A nanobody against an Algoriphagus lipoprotein

The target is a lipoprotein from the bacterium Algoriphagus; the sequence shown may be only one domain of it. The binder is a nanobody, a single antibody domain that contacts its target mainly through three loops, CDR1, CDR2 and CDR3. Residues of both proteins are numbered sequentially along the chains shown, not by an antibody scheme.

Target sequence: MKINYLVAFATMLVFSFSCQEKENPIQACGVENPVANLTWLNERVEELESTEFGRNYSYISEVLYQGQTLFMEGNCCPNCNSVFTYYDCQGNLFEDEIASTEVTENKLIWKSESSLCTVGE

Starting nanobody: QVQLQESGGGLVQAGGSLRLSCAGSGRFGQVSMVAWFRQAPGKEREFVSSIQFPNWMIVYRDSVKGRFTIARDNAANAVYLQMNSLKPEDTAVYYCAASDSRMPLMYWGQGTQVTVSS

The two are predicted to dock like this:
């Protein structure tokens, strides 16, 4: 392999575009607008939109857990227990027990236009 | 386990304000939801408001929306309910409740009386 400074610059540009995959190796959830651009998540949102409960109460947030991006599905239903379901970037259920204090960088990415949920501050 | 204690109730004239506090101990820092319920004499207990963690998702009963505000004070390990523009219809015993991320357990406080006179 013959790499010099000029070839290294071009190679580093190619590696720079690929290096984000290396620096964030597992998730590549760097997809903008994941509800539109992750097929499994788009399908999950359509399923939630198809029910009155999903439209009124369900929501999805993007969170960070121990350096890993997860999608947190919850609901704001009155008189319902607050039970969260976590998915990884590939749509697999994340089975570990997660306390609310262990997630960070919470970003609401979906609730229905007709949702009764309100984001507090 | 989680233990909850309400405070801040009392007697107030219509149009007045009160601030209820729900102080938590034990694993209160690990709950996924804190809610306020109320029960007037002879009536069923009814939902007032809730806040979920970590995303701070909030719901209000329609009749209190715009008048009541729920918030968490992490420094005090508590959730409070700011009640403004109080009406005689808001008279009740107010309870806080909390749940962790798993059903079926919900922890309840002992309640605090709120009385709104006309």
């Amino acid at each position: 392999m013959k790499i010099n400074y000029l070839v290294a610059f071009a190679t580093m540009l190619v590696f720079s575009f690929s290096c984000q995959e290396k620096e964030n190796p597992i998730q590549a959830c760097g997809v903008e607008n994941p509800v539109a651009n992750l097929t499994w998540l788009n399908e999950r949102v359509e399923e939630l939109e198809s029910t009155e409960f999903g439209r009124n109460y369900s929501y999805i947030s993007e969170v960070l857990y121990q350096g890993q991006t997860l999608f947190m599905e919850g609901n704001c239903c009155p008189n319902c227990n607050s039970v969260f379901t976590y998915y990884d970037c590939q749509g697999n259920l994340f089975e570990d027990e997660i306390a609310s204090t262990e997630v960070t960088e919470n970003k609401l990415i979906w609730k229905s236009e007709s949702s009764l949920c309100t984001v507090g501050e | 386990q989680v233990q909850l204690q309400e405070s801040g109730g009392g007697l107030v004239q219509a149009g007045g304000s009160l601030r209820l506090s729900c102080a938590g101990s034990g694993r209160f820092g690990q709950v996924s939801m804190v809610a306020w319920f109320r029960q007037a004499p002879g009536k069923e207990r009814e939902f007032v408001s809730s806040i979920q963690f970590p995303n701070w998702m909030i719901v209000y009963r329609d009749s209190v929306k715009g008048r009541f505000t729920i918030a968490r004070d992490n420094a005090a390990n508590a959730v409070y309910l700011q009640m403004n523009s109080l009406k005689p219809e808001d008279t009740a015993v107010y309870y806080c409740a909390a749940s962790d991320s798993r059903m079926p357990l919900m922890y309840w406080g002992q309640g605090t009386q709120v009385t709104v006179s006309s």

The structures, and every effect on binding, were computed by a structure prediction model; nothing was measured.

In the starting model the nanobody sat on strands and loops of the target, with CDR2 at the center. Its Gln52 and Asn55 hydrogen-bonded to target Tyr59, and Gln52 also to the backbone of target Asn75. Met57 lay against target Tyr59, Leu108 and Cys117 to Val119. Trp56 and Ile58 paired backbone to backbone with target Gly120 and Thr118, and Pro54 rested on target Ser100. In CDR1, Ser32 hydrogen-bonded to the backbone of target Ser82. Framework residues Phe37 and Phe47 touched target Asn79 and Pro78. This design was the first reference, and each trial below was compared with the reference of its moment.

Trial 1. The substitutions were Met57Ile/Met103Glu, in CDR2 and CDR3. The modelled interface improved, and the pair became the reference. Ile57 kept its contacts with target Tyr59, Leu108 and Cys117 but gave up those with Thr118 and Val119. Residue 103 was marginal throughout, near target Asn81 as methionine and near Val83 as glutamate. Elsewhere, Ile58 gained a backbone hydrogen bond to target Thr118, and Ser101 came to rest on target Phe84. A compact, greasy isoleucine plausibly suits this pocket, but the two changes were not separated.

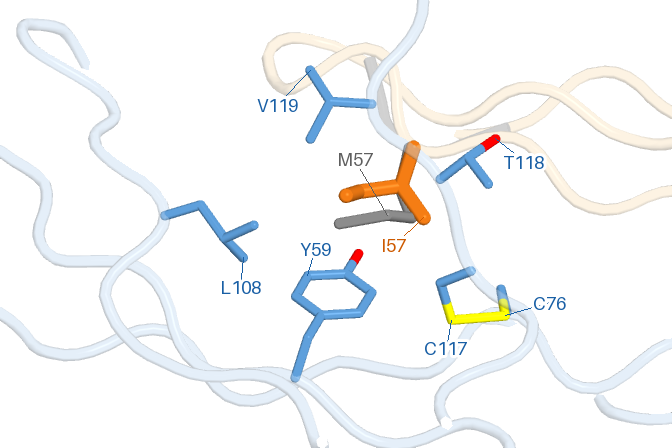
Met57Ile in CDR2, old side chain gray and new one orange, with target residues Tyr59, Cys76, Leu108, Cys117, Thr118 and Val119 in blue. In every panel, a dashed line is a polar contact in that particular model; some don't hold up in repeat predictions, and the text doesn't count them.

Trial 2. Arg102Phe was made in CDR3, and the modelled interface deteriorated greatly, so the reference stood. Arg102 had lain along target Ile98 and Ala99. With phenylalanine there, the model no longer placed the nanobody reliably, which leaves no new contacts to interpret. The loss may reflect the removal of a positive charge near target Glu97.

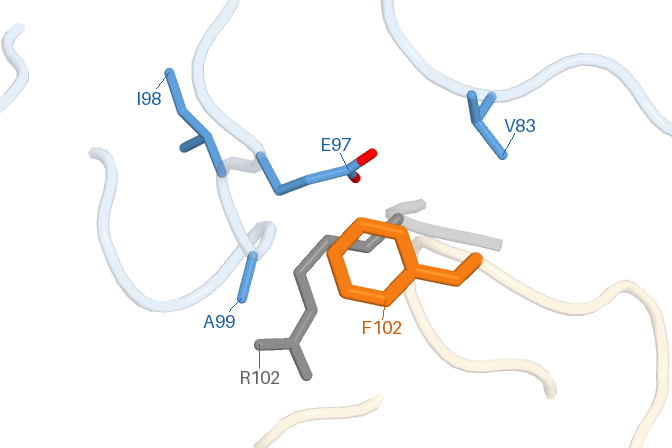
Arg102Phe in CDR3, with target residues Val83, Glu97, Ile98 and Ala99.

Trial 3. Met33Lys, in CDR1, was the next substitution. It improved the modelled interface and was carried into the reference. Both the old methionine and the new lysine lay against target Ser82, while Arg102 lost its contact with target Ala99. These contacts do not account for the gain. One possible factor is that lysine offers a polar, charged end to a serine, where methionine offers only a greasy one.

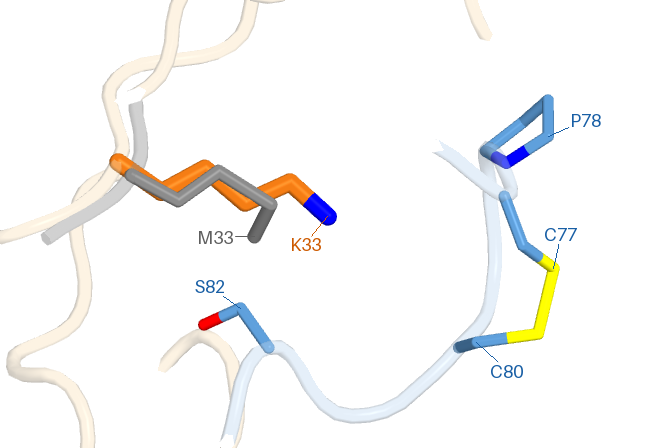
Met33Lys in CDR1, with target residues Cys77, Pro78, Cys80 and Ser82.

Trial 4. With Ile58Ser in CDR2, the modelled interface was essentially unchanged, and the reference was kept. Ile58 had paired with target Thr118 through its backbone and covered target Gly120. Ser58 retained the backbone-to-backbone pairing and lost the cover over Gly120, but its side chain hydrogen-bonded to the backbone of Thr118. A polar contact gained for a greasy one lost would fit the even result.

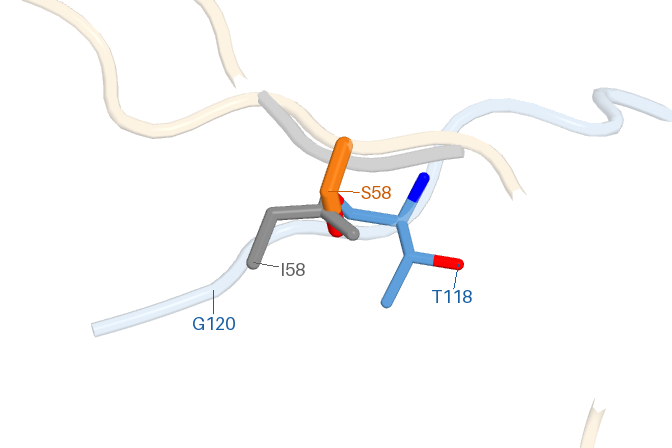
Ile58Ser in CDR2, with target residues Thr118 and Gly120.

Trial 5. Phe53Leu/Ser101Ala combined a CDR2 change with one in CDR3. The result was a large deterioration of the modelled interface, and the reference did not move. Phe53 had only grazed target Phe84 and Ser100, whereas Ser101 had sat firmly against Phe84. Neither replacement was given a dependable position. The contacts therefore cannot explain the loss, nor can it be assigned to one of the two.

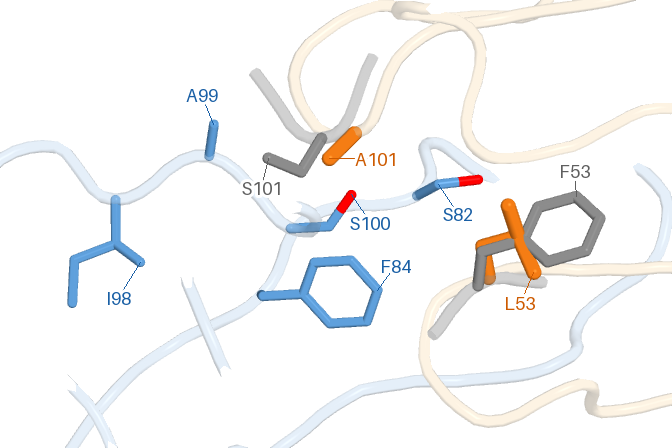
Phe53Leu and Ser101Ala, with target residues Ser82, Phe84, Ile98, Ala99 and Ser100.

Trial 6. Here Phe53Gly stood alone, and again the modelled interface deteriorated greatly; the reference remained. Phe53 made only slight contact with target Phe84 and Ser100, yet replacing it with glycine was enough to cost the model its reliable placement. Glycine removes the whole aromatic side chain, so Phe53 may matter more for its bulk than its few direct contacts suggest.

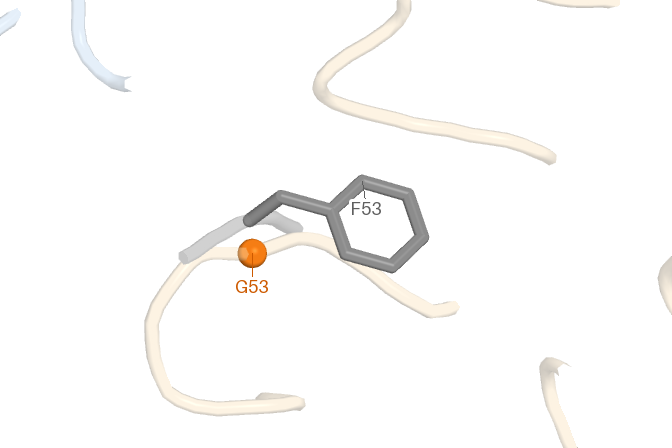
Phe53Gly in CDR2, where no target residue is close enough to be drawn.

Trial 7. Gln30Ile/Pro54Tyr changed CDR1 and CDR2 together. The modelled interface became far worse, and the reference was retained. Gln30 had been at the edge, near target Ser100 and Thr101. Pro54 was more involved, resting on target Ser100, Val103 and Asn106. No trustworthy arrangement was found for either new residue. The much larger tyrosine may have been hard to fit where proline had been, but the isoleucine could also have contributed.

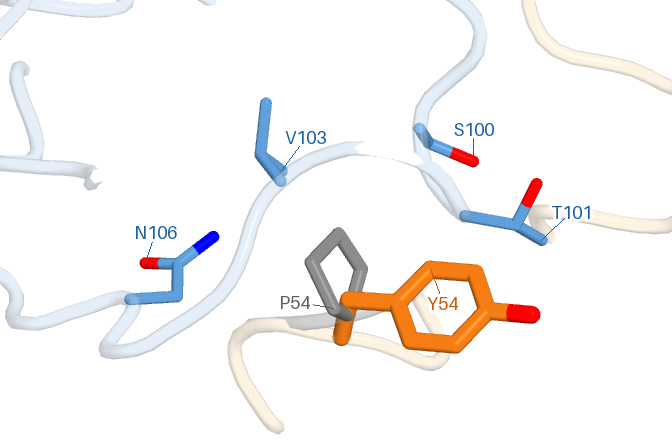
Pro54Tyr in CDR2, with target residues Ser100, Thr101, Val103 and Asn106.

Trial 8. Ile57Leu/Val59Ala altered two CDR2 residues that face the target. A large deterioration of the modelled interface followed, so the reference was unchanged. Ile57 had been in contact with target Tyr59, Leu108, Cys117 and Val119, and Val59 with target Cys76. The model then lost confidence in where both residues lay. Alanine is smaller than valine and would cover Cys76 less well, but the share of each change is unknown.

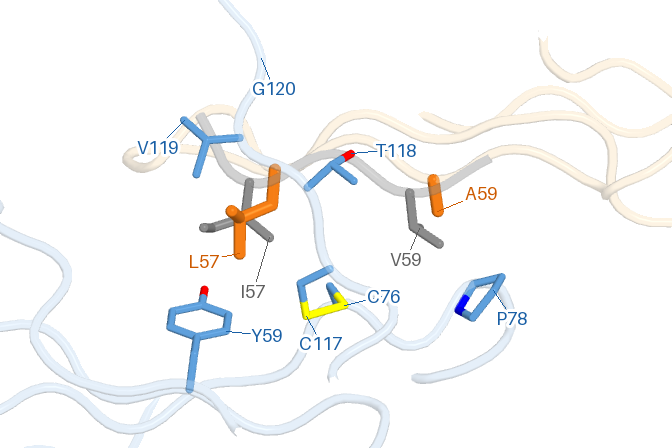
Ile57Leu and Val59Ala, with target residues Tyr59, Cys76, Pro78, Cys117, Thr118, Val119 and Gly120.

Trial 9. Arg102Phe was tried once more, now on a reference carrying Lys33. The modelled interface deteriorated, though less severely than before, and the reference held. This time Arg102 had formed a salt bridge with target Glu97. Phe102 was placed with confidence and lay over target Glu97, Ile98 and Ala99, but an uncharged ring cannot replace a charge pair, which probably explains the loss.

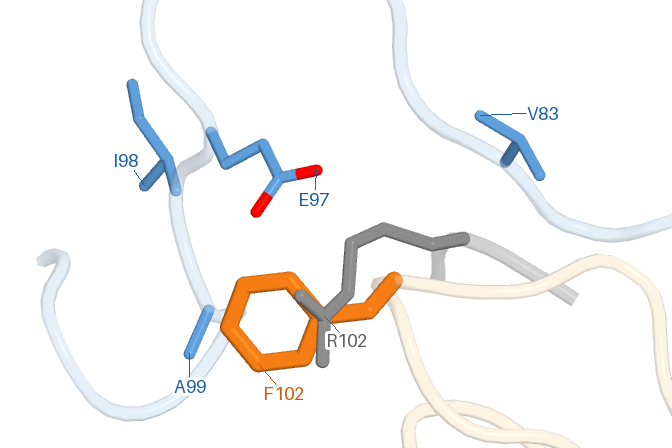
Arg102Phe on the later reference, with target residues Val83, Glu97, Ile98 and Ala99.

Trial 10. Ser32Glu/Ser101Ala paired a CDR1 change with one in CDR3. The modelled interface was much worse for it, and the reference stayed in place. Ser32 had brushed target Ser82, Phe84 and Ser100; Glu32 settled against Ser82. Ser101 had rested on target Phe84, but Ala101 held no lasting contact with the target. That lost contact may be part of the cost, although Glu32 changed at the same time.

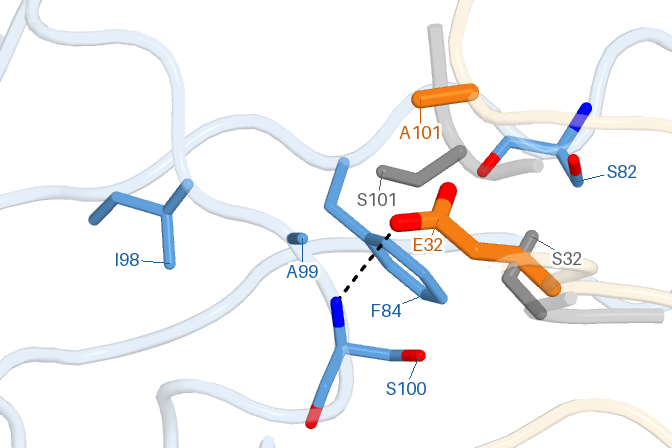
Ser32Glu and Ser101Ala, with target residues Ser82, Phe84, Ile98, Ala99 and Ser100.

Trial 11. Trp56Arg/Ser99Gln, in CDR2 and CDR3, came next. The modelled interface improved, and both substitutions entered the reference. Arg56 preserved the backbone pairing with target Gly120 and the contact with Glu121, and its side chain added a hydrogen bond to the backbone of Glu121. Gln99 exchanged a hydrogen bond with target Ser82 for one with Asn81, while still touching Ser82. Nearby, Lys33 now hydrogen-bonded to Ser82, and Asn55 to target Ser61 and Asn106. Pro54 lost its contacts with Ser100 and Val103. A positive arginine beside an acidic glutamate is a plausible contributor, but the two changes cannot be ranked.

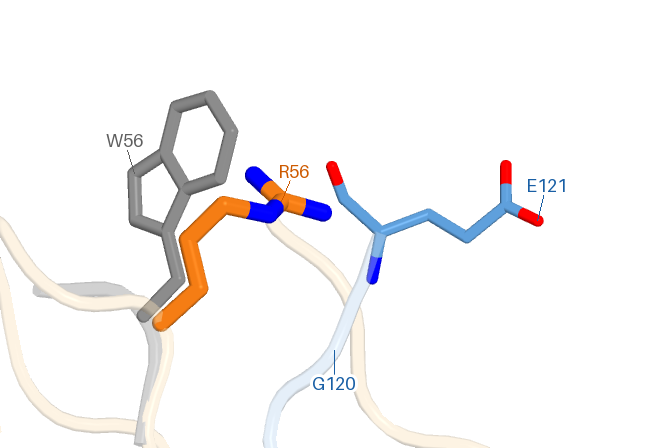
Trp56Arg in CDR2, with target residues Gly120 and Glu121.

Trial 12. Ser32Glu/Pro104Asp placed two acidic residues in CDR1 and CDR3. The modelled interface deteriorated, leaving the reference as it was. Glu32 stayed against target Phe84, as Ser32 had, and Asp104 gained a hydrogen bond with target Asn81. Against that, Lys33 lost its hydrogen bond to target Ser82, and Asn55 exchanged Ser61 for Tyr59. A new negative charge close to Lys33 may have drawn it away from the target.

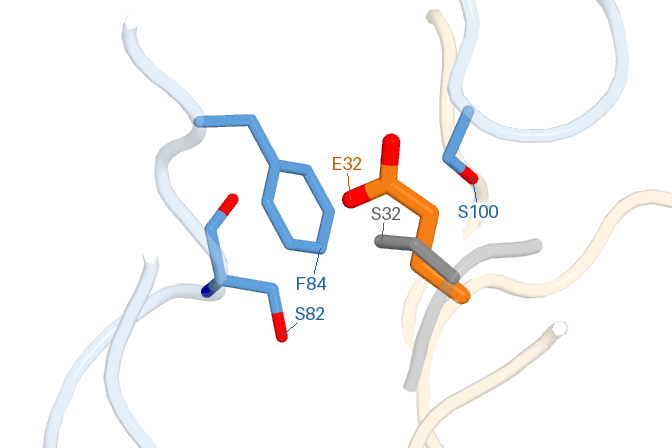
Ser32Glu in CDR1, with target residues Ser82, Phe84 and Ser100.

Trial 13. In Ser32Glu/Arg102Phe, the modelled interface deteriorated greatly, and the reference was not replaced. Glu32 touched target Phe84 and Ser100. Phe102 kept only Ala99 of the two target residues, Ile98 and Ala99, that Arg102 had covered. Ser101 lost both its backbone pairing and its packing with target Phe84. The weakened hold of CDR3 fits the result, though Glu32 may have added to it.

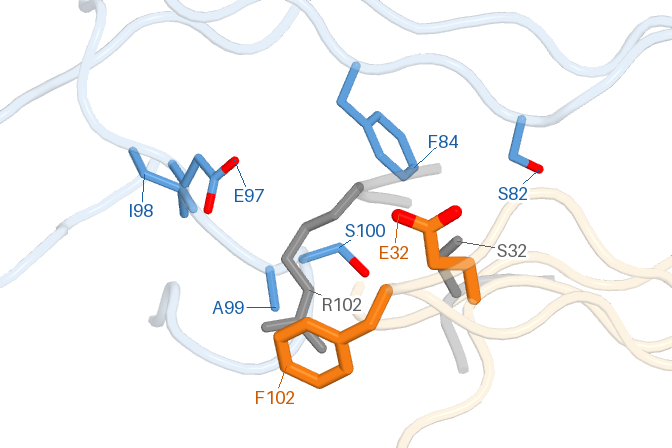
Ser32Glu and Arg102Phe, with target residues Ser82, Phe84, Glu97, Ile98, Ala99 and Ser100.

Trial 14. Ile58Ser returned alone on the newer reference. Once more there was no real change in the modelled interface, and the reference was kept. Ser58 held both backbone hydrogen bonds with target Thr118 and lost only the contact with Gly120. Small shifts at Ser32, Lys33 and Pro54 accompanied it. Since the backbone bonds survived, the side chain itself probably contributes little here.

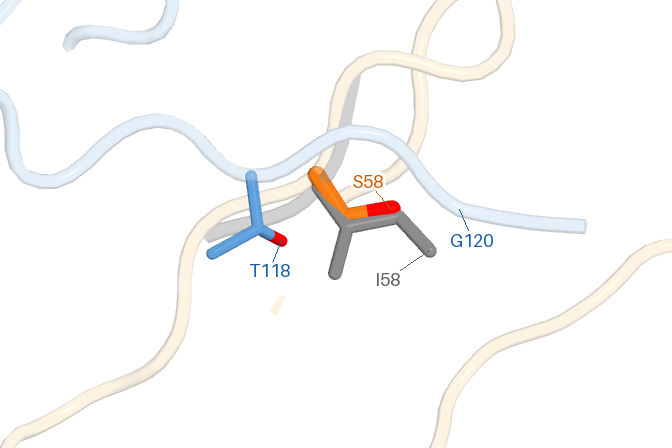
Ile58Ser on the newer reference, with target residues Thr118 and Gly120.

Trial 15. Ser32Glu/Ile58Ser joined two positions already examined. The modelled interface deteriorated, and the reference stood. Ser58 kept one of its two backbone hydrogen bonds with target Thr118. Glu32 touched target Phe84 and Ser100, while Lys33 moved its hydrogen bond from Ser82 to the backbone of target Cys77. Because Ile58Ser alone had been neutral, suspicion falls on Glu32 or on the combination.

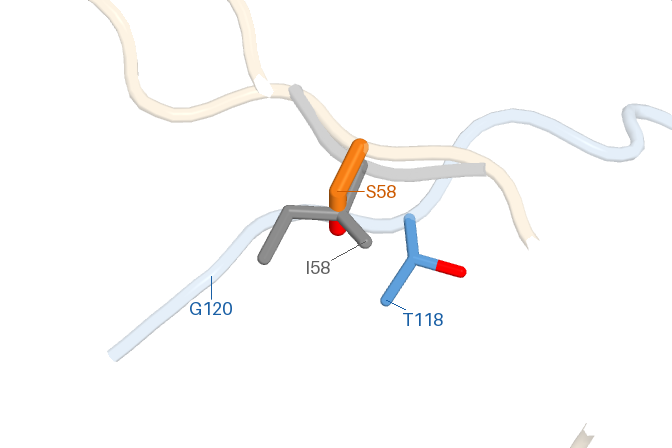
Ile58Ser, made together with Ser32Glu, with target residues Thr118 and Gly120.

Trial 16. Pro54Asn/Ile58Ser changed two CDR2 positions. The modelled interface deteriorated greatly, and the reference was left unaltered. Pro54 had rested on target Asn106, and Ile58 had bonded to Thr118 and covered Gly120; afterwards neither new residue had a dependable position. Ile58Ser alone had been tolerated, which points to Asn54 or to the pairing. Asparagine lacks proline's rigid ring, a possible reason.

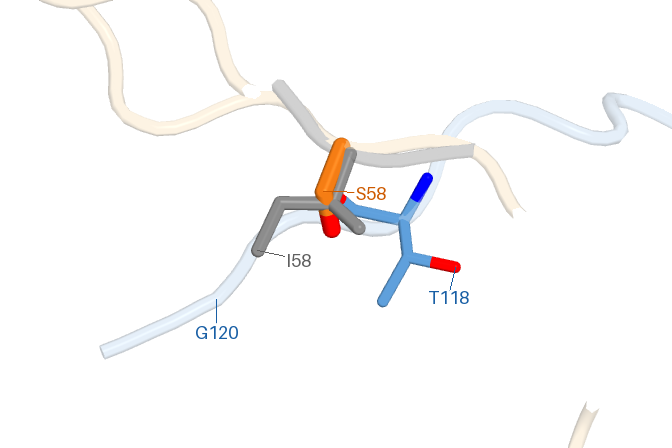
Ile58Ser, made together with Pro54Asn, with target residues Thr118 and Gly120.

The last reference, set in Trial 11, was therefore the overall best. It carried Met33Lys, Trp56Arg, Met57Ile, Ser99Gln and Met103Glu, and its modelled interface was far better than that of the starting design, though predicted with only moderate confidence.

Final nanobody: QVQLQESGGGLVQAGGSLRLSCAGSGRFGQVSKVAWFRQAPGKEREFVSSIQFPNRIIVYRDSVKGRFTIARDNAANAVYLQMNSLKPEDTAVYYCAAQDSREPLMYWGQGTQVTVSS

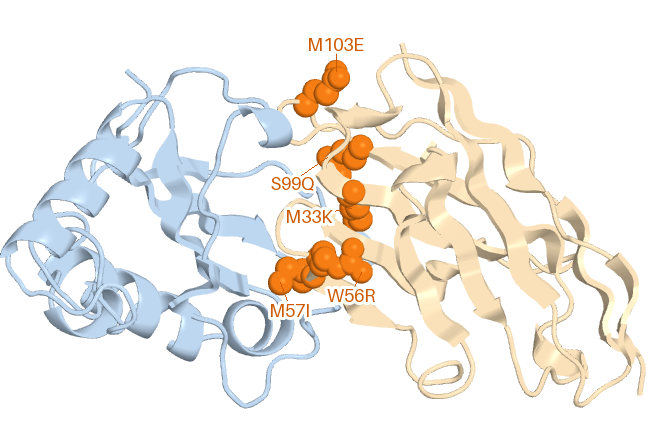
The whole final complex, target pale blue and nanobody pale orange, with the side chains that differ from the start as orange spheres.

What this target wants from a binder, as far as the predictions show, is a CDR2 that lies along its strands and loops, supported by CDR1 and CDR3. At position 57 they favor a compact greasy residue, isoleucine, against target Tyr59, Leu108 and Cys117, although the evidence comes from paired changes. At 58 the backbone bonds to target Thr118 seem to matter most, since isoleucine and serine scored alike. Phe53 is best left aromatic: glycine alone was very costly. Pro54 is also best kept, as tyrosine and asparagine both did badly, each alongside another change.

Around target Ser82 and Asn81, the predictions favor polar side chains that can hydrogen-bond: lysine at 33, on its own evidence, and glutamine at 99, which was tested only together with arginine at 56. That arginine suits the acidic edge at target Glu121. Position 102 calls for arginine near target Glu97, Ile98 and Ala99; phenylalanine lost every time, alone or in company. Ser101 should stay against target Phe84, though alanine there was never tested alone. Glutamate at 32 is best avoided: it lost in every combination, but was never isolated either.